Client: The target is carbon monoxide dehydrogenase subunit G from Bacillales: MKLSNEVKFNYPREDIWKALHDPEILKHAIPGCEGLTLQEDGSYDVSMSLGVAAVKGKYNGKVYMTDIEKPNKYLLEAEGSGSPGHVSMKMDCNLEETEEGCLLKWDCDAEIGGKIAGVGSRALGGIAKFMAKKFFDDIKKQLKKGAYTN

The starting design is a 73-residue minibinder: SNMTKKERIEALVKQFVEEVKEEMGGVSEEDEKEFTRFQKELGREVLKAGLDEEEFVFLTLFINFFPMVMVMQ

Folding the sequences together gives this model.
Amino acid sequence: MKLSNEVKFNYPREDIWKALHDPEILKHAIPGCEGLTLQEDGSYDVSMSLGVAAVKGKYNGKVYMTDIEKPNKYLLEAEGSGSPGHVSMKMDCNLEETEEGCLLKWDCDAEIGGKIAGVGSRALGGIAKFMAKKFFDDIKKQLKKGAYTN
Amino acid sequence: SNMTKKERIEALVKQFVEEVKEEMGGVSEEDEKEFTRFQKELGREVLKAGLDEEEFVFLTLFINFFPMVMVMQ
Repeated sequence: MKLSNEVKFNYPREDIWKALHDPEILKHAIPGCEGLTLQEDGSYDVSMSLGVAAVKGKYNGKVYMTDIEKPNKYLLEAEGSGSPGHVSMKMDCNLEETEEGCLLKWDCDAEIGGKIAGVGSRALGGIAKFMAKKFFDDIKKQLKKGAYTN
Repeated sequence: SNMTKKERIEALVKQFVEEVKEEMGGVSEEDEKEFTRFQKELGREVLKAGLDEEEFVFLTLFINFFPMVMVMQ
């Protein structure tokens, strides 16, 4: 499944780069994150407890980031697994300076395996764009708290 | 209660969508129509794929995973 979009920020490119590379931001942005453990190869092992209403589950993931050209370009690879299946993604991220701040362009290639792969990509793609908006709104909220601009 | 699987799944999907909207601080009237459509479409696809409640919760991990990759970047 392929997704791409652009996000505008009213902060300088270097500030956005720093925010996107901050493990504390990562911990807060991963739903249900209970642990984030740096590995020897530079990856993070992620443990998650996720639920909707009274229905809960525990999951594991791994994330690895490669800076291609700081502060302009990086690659992110992520995976998650549980008994119902697995997910993986590879995302190219590009940051450009603008007169008002910064423009983030991202392109993602994601794969779903197991029983959950039976859900149609149209249904997933429709909600995924709103989840991406939610995420970037959370980033903007953190930046307003002054964590990275002051 | 005596809810069918269809009713339980539809309720769970509705709860998930409501939680997303709440975490966004609410949504515009125009976006509400889109969320209602996505809720129904997602519920239909989850039932068609034969997912149970726990499998749906795992699917929400995938749905959440796209935005989270952005933080690590």

What does the site look like?

Consultant: The binder's third helix lies in a largely hydrophobic groove between target strands and helices. Its second helix covers target Ala123, Ile127 and Phe130, while its first reaches target Val52 and Lys134. All structures here are computer models, and the binding effects are predicted from them rather than measured.

Client: What does the binder substitution F35V do?

Consultant: Predicted binding is about unchanged, so the start remains the working design. In helix 2, Phe35 touches target Ile127 and Phe130. The smaller valine keeps only Phe130, suggesting that the ring is dispensable in this setting.

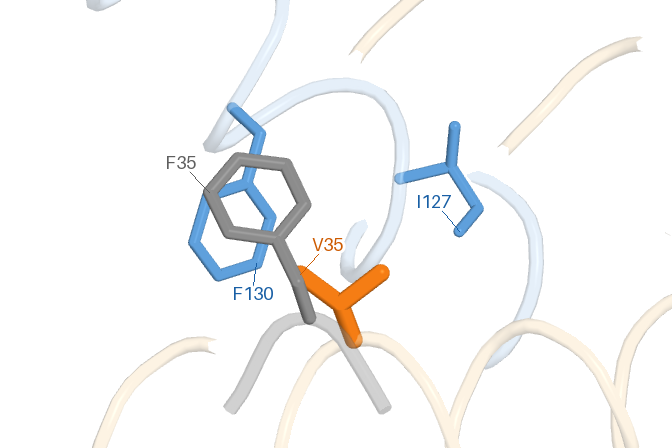
F35V beside target Ile127 and Phe130, with the old side chain gray, the new one orange and target residues blue. Only one of the repeated predictions is pictured each time, with dashes for its possible hydrogen bonds; some don't hold up in repeat predictions, and the text doesn't count them.

Client: And V46F/E54V?

Consultant: This design is less likely to bind, by the model, and is dropped. Binder Val46 only grazes target Val119, as binder Glu54 does target Val55 and Tyr59. The variant cannot be placed reliably, so contacts offer no explanation.

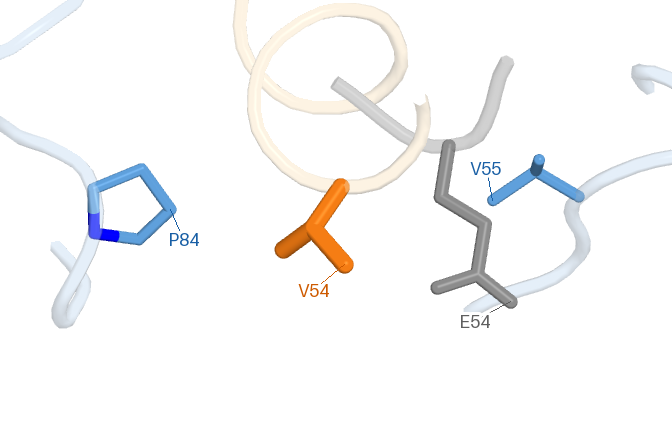
E54V with target Val55 and Pro84.

Client: What about F62M, in helix 3?

Consultant: The model sees little difference, and the working design stays. Methionine keeps target Val87 and Ile112 but gives up Met1 and Leu124, so a slimmer hydrophobic side chain appears sufficient.

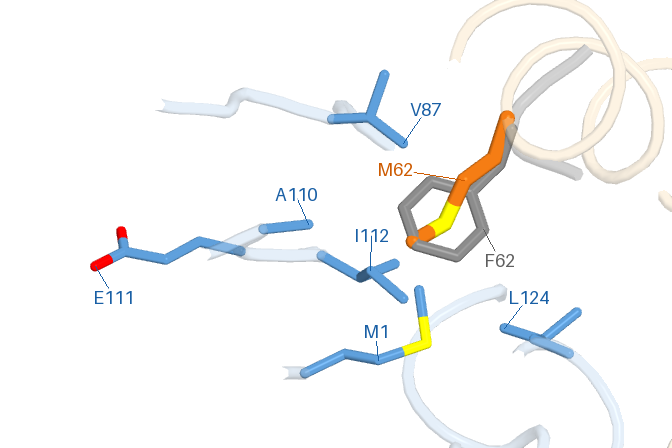
F62M among target Met1, Val87, Ile112 and Leu124.

Client: How does E19D/V46I/V71M fare?

Consultant: It is about as likely to bind, by the model, and is not kept. These positions, one in each helix, hardly reach the target before or after, which may explain the indifference.

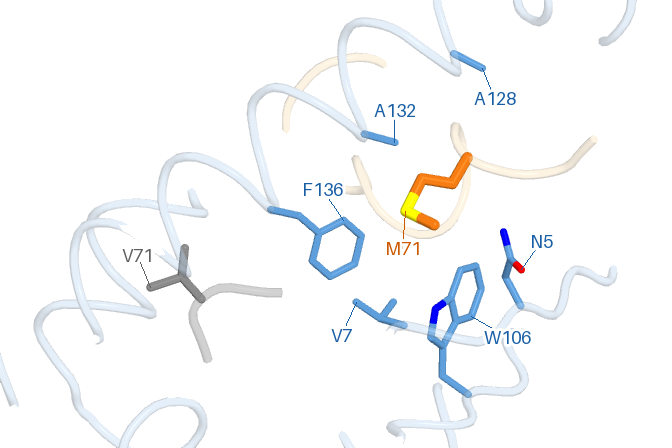
V71M near target Trp106, Ala132 and Phe136, with the old binder overlaid on the new pose.

Client: What happens with F38L?

Consultant: The model rates it more likely to bind, and it becomes the working design. In helix 2, Phe38 merely brushes target Ile127, whereas leucine settles against Gly126, Ile127 and Phe130. Binder Leu42 also gains target Ala123. A branched side chain probably fits this helical surface better than a broad, rigid ring.

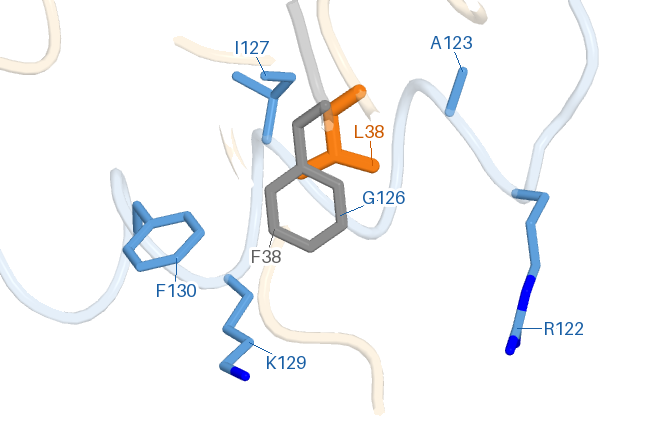
F38L facing target Gly126, Ile127 and Phe130.

Client: And I63A/N64F?

Consultant: Binding becomes more likely in the model, so both carry forward. In helix 3, Ala63 keeps target Ile127 and trades Leu124 and Met131 for Ala128. Phe64 retains the asparagine's contact with target Pro31 and picks up Met131. A ring plausibly suits these nonpolar neighbors better than an amide, but the binder also shifts, and neither substitution can take sole credit.

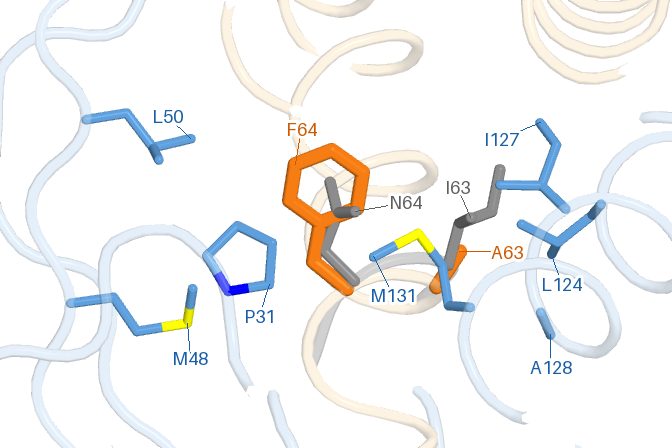
I63A/N64F with target Pro31, Ile127, Ala128 and Met131.

Client: What does Q39I/F62I/M70K do?

Consultant: It makes predicted binding less likely and is set aside. Binder position 39 still touches target Ile127, while Ile62 keeps target Val87 but loses Met1, Met89 and Leu124. Lys70 stays against target Met91 and Trp106, losing Phe136 and a backbone hydrogen bond to Tyr74. Burying a charge there is a plausible cost, though it is not isolated.

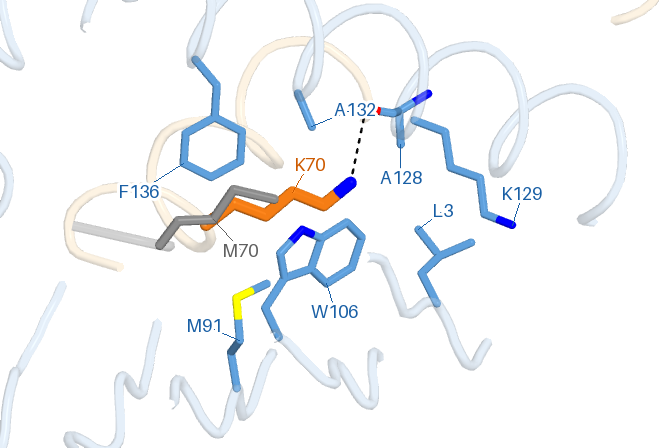
M70K among target Met91, Trp106, Ala132 and Phe136.

Client: How about F66M/P67Y?

Consultant: By the model, this design is more likely to bind, and it takes over as the working design. The binder repositions, with Met66 touching target Met1, Met89 and Ala128, a smaller patch than phenylalanine covers. Tyr67 keeps proline's contacts with target Met131 and Phe135, adds Ile30, Ala128 and Ala132, and hydrogen-bonds to the backbone of Ala29. Removing proline may also relax helix 3, but the gain belongs to the pair.

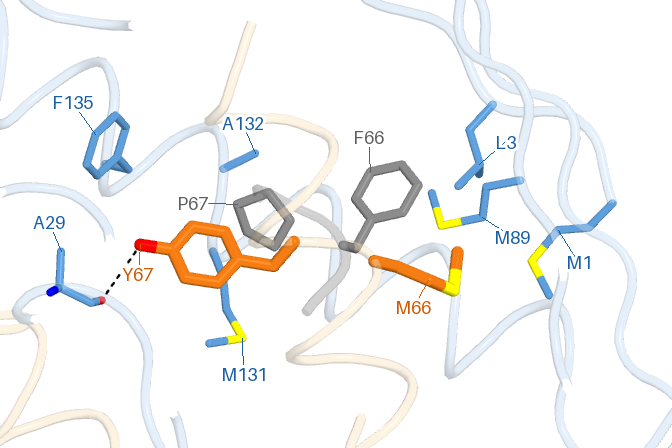
F66M/P67Y with target Met1, Ala29, Met89, Met131 and Phe135.

Client: And F16Y/F64A?

Consultant: The model finds it far less likely to bind, so neither is kept. In helix 1, Tyr16 holds target Leu50 but loses Gly51. Phe64 rests against target Pro31, Leu50 and Met131, while alanine scarcely reaches anything. An emptied hydrophobic space is a likely cause, although Tyr16 may contribute.

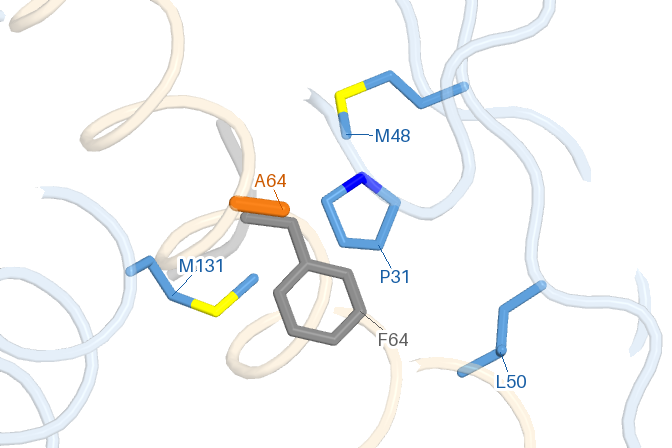
F64A beside target Pro31, Met48, Leu50 and Met131.

Client: What about Y67F?

Consultant: Predicted binding is less likely, and tyrosine stays. Phenylalanine makes similar contacts with target Ile30, Met131, Ala132 and Phe135, but cannot hydrogen-bond to the Ala29 backbone. Since only the hydroxyl is removed, that bond appears to matter.

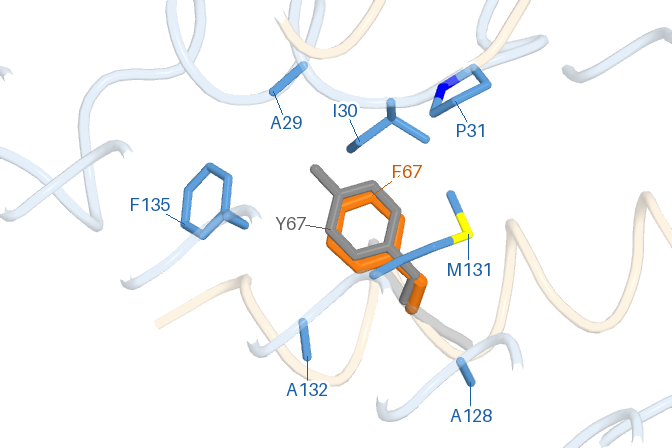
Y67F with target Ala29, Ile30, Met131 and Phe135.

Client: How does Y67F/M68L compare with the working design?

Consultant: It too is less likely to bind, by the model, and is discarded. Leu68 touches target Ile30 and Val46 just as methionine does. Phe67 reaches target Ala29 without bonding to it, which suggests that contact alone cannot replace the hydroxyl.

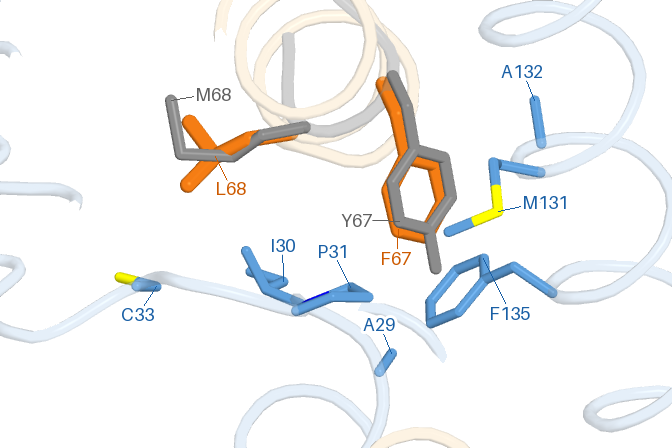
Y67F/M68L near target Ala29, Ile30, Pro31 and Phe135.

Client: And D31Q/Y67L?

Consultant: The modelled likelihood of binding falls, leaving the working design in place. In helix 2, Gln31 keeps target Phe130 and adds Lys134. Leu67 retains only target Met131 and Ala132, losing the hydrogen bond and much of the ring's packing. That fits the other results at position 67, though Gln31's share is unknown.

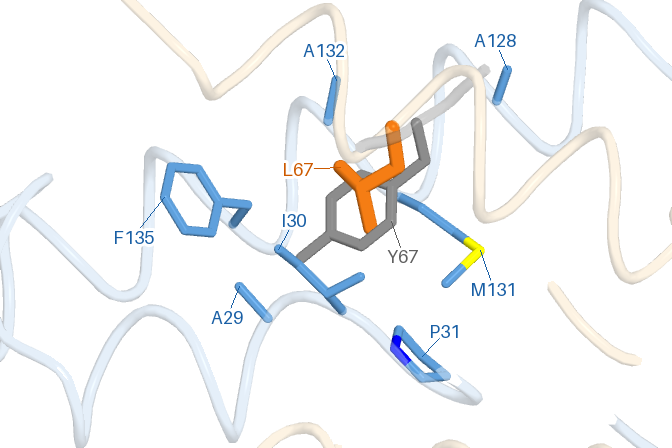
Y67L with target Ala29, Ile30, Met131 and Ala132.

Client: What comes of E22R/F62V/Q73L?

Consultant: This one is more likely to bind, by the model, and all three enter the working design. Binder position 22 has no lasting target contact either way. Val62 keeps target Val87 and exchanges Ile112 for Tyr59. At the binder's tip, Leu73 touches target Leu20, Tyr74, Cys93 and Leu104 as glutamine does, keeping a backbone hydrogen bond to His21 and losing the one to Tyr74. Leucine may better suit that oily pocket, but the contacts do not identify the cause.

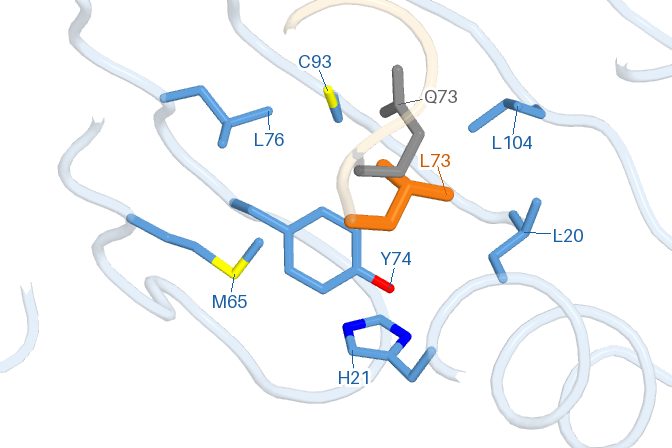
Q73L among target Leu20, His21, Tyr74, Cys93 and Leu104.

Client: What about M24Y/F35Q/E53Y?

Consultant: Binding is far less likely in the model, so none is retained. In helix 1, Met24 spans target Pro31, Met131 and Lys134, whereas the stiffer tyrosine reaches only Pro31. Gln35 loses target Ile127, and Tyr53 leaves target Val55 and just skims Ala54. Packing thins on every binder helix, so the blame cannot be assigned.

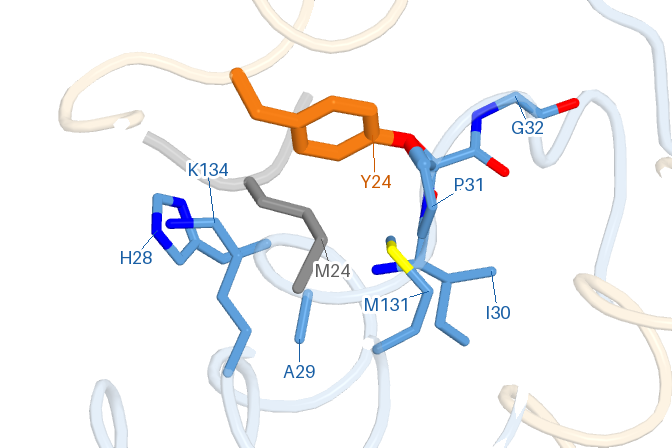
M24Y beside target Pro31, Met131 and Lys134.

Client: And Q15E/F35L/M66I?

Consultant: The model judges it far less likely to bind, and it is dropped. Binder position 15 stays peripheral, Leu35 loses target Ile127, and Ile66 keeps methionine's partners. Elsewhere, binder Phe16 and Glu19 leave target Leu50. These contacts do not clearly explain so large a fall, especially as F35V loses Ile127 harmlessly in the starting design.

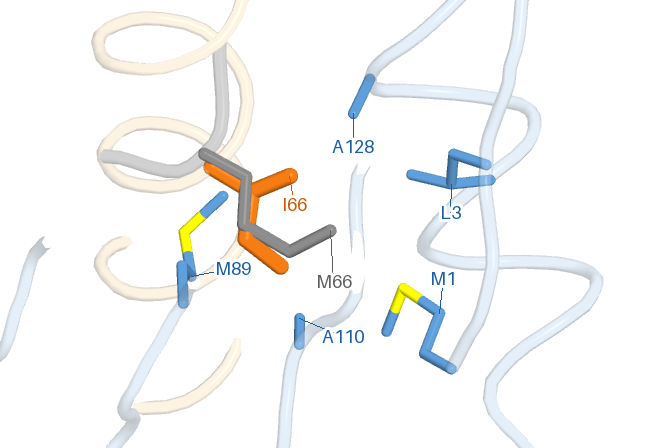
M66I with target Met1, Met89 and Ala128.

Client: How does F35D/E41Y/F64N fare?

Consultant: It is far less likely to bind, by the model, and the working design stands. Asp35 lets go of target Ile127 and Phe130, and Tyr41 of target Ala123. Asn64 hydrogen-bonds to the backbone of target Pro31 and touches Met48, but loses Leu50 and Met131. The new bond apparently cannot offset the combined loss of nonpolar packing.

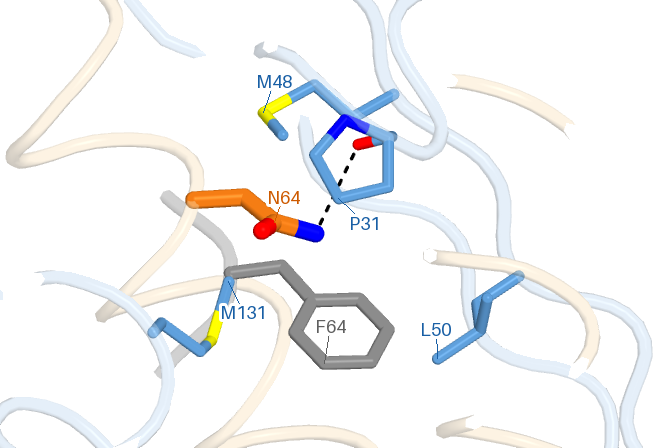
F64N among target Pro31, Met48, Leu50 and Met131.

Client: Which design is best overall?

Consultant: The one carrying E22R/F38L/F62V/I63A/N64F/F66M/P67Y/Q73L. By the model it is far more likely to bind than the start, and its interface is predicted with confidence. Its sequence is: SNMTKKERIEALVKQFVEEVKREMGGVSEEDEKEFTRLQKELGREVLKAGLDEEEFVFLTLVAFFMYMVMVML

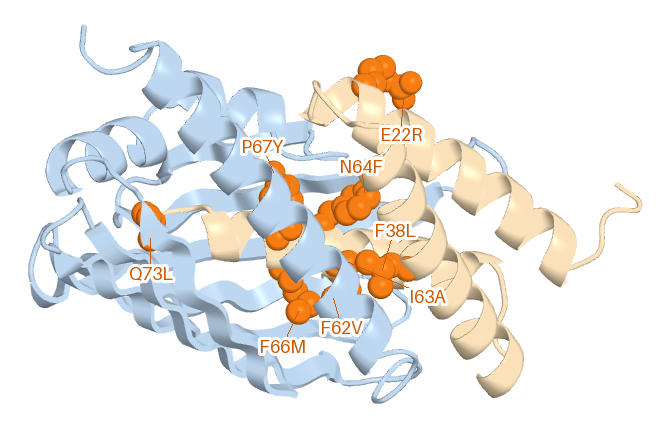
The final complex, with the target pale blue, the binder pale orange and side chains that differ from the start as orange spheres.

Client: So what does this target want from a binder?

Consultant: The predictions favor a hydrophobic third helix filling the groove, with binder Phe58, Leu61, Phe65 and Met70 making broad contacts and Glu55 pairing with target Lys115. The clearest preferences, from single substitutions, are tyrosine at binder position 67, whose hydroxyl can reach the target backbone, and leucine at 38, lying against the target helix.

Combined substitutions give softer support for an aromatic ring at binder position 64 beside a small residue at 63, flexible methionines at 24 and 66, and leucine at 73. Position 62 can manage without a ring. The predictions discourage removing the hydroxyl at 67 and, less certainly, placing a small or polar residue at 64, a charge at 70, or a polar side chain at 35.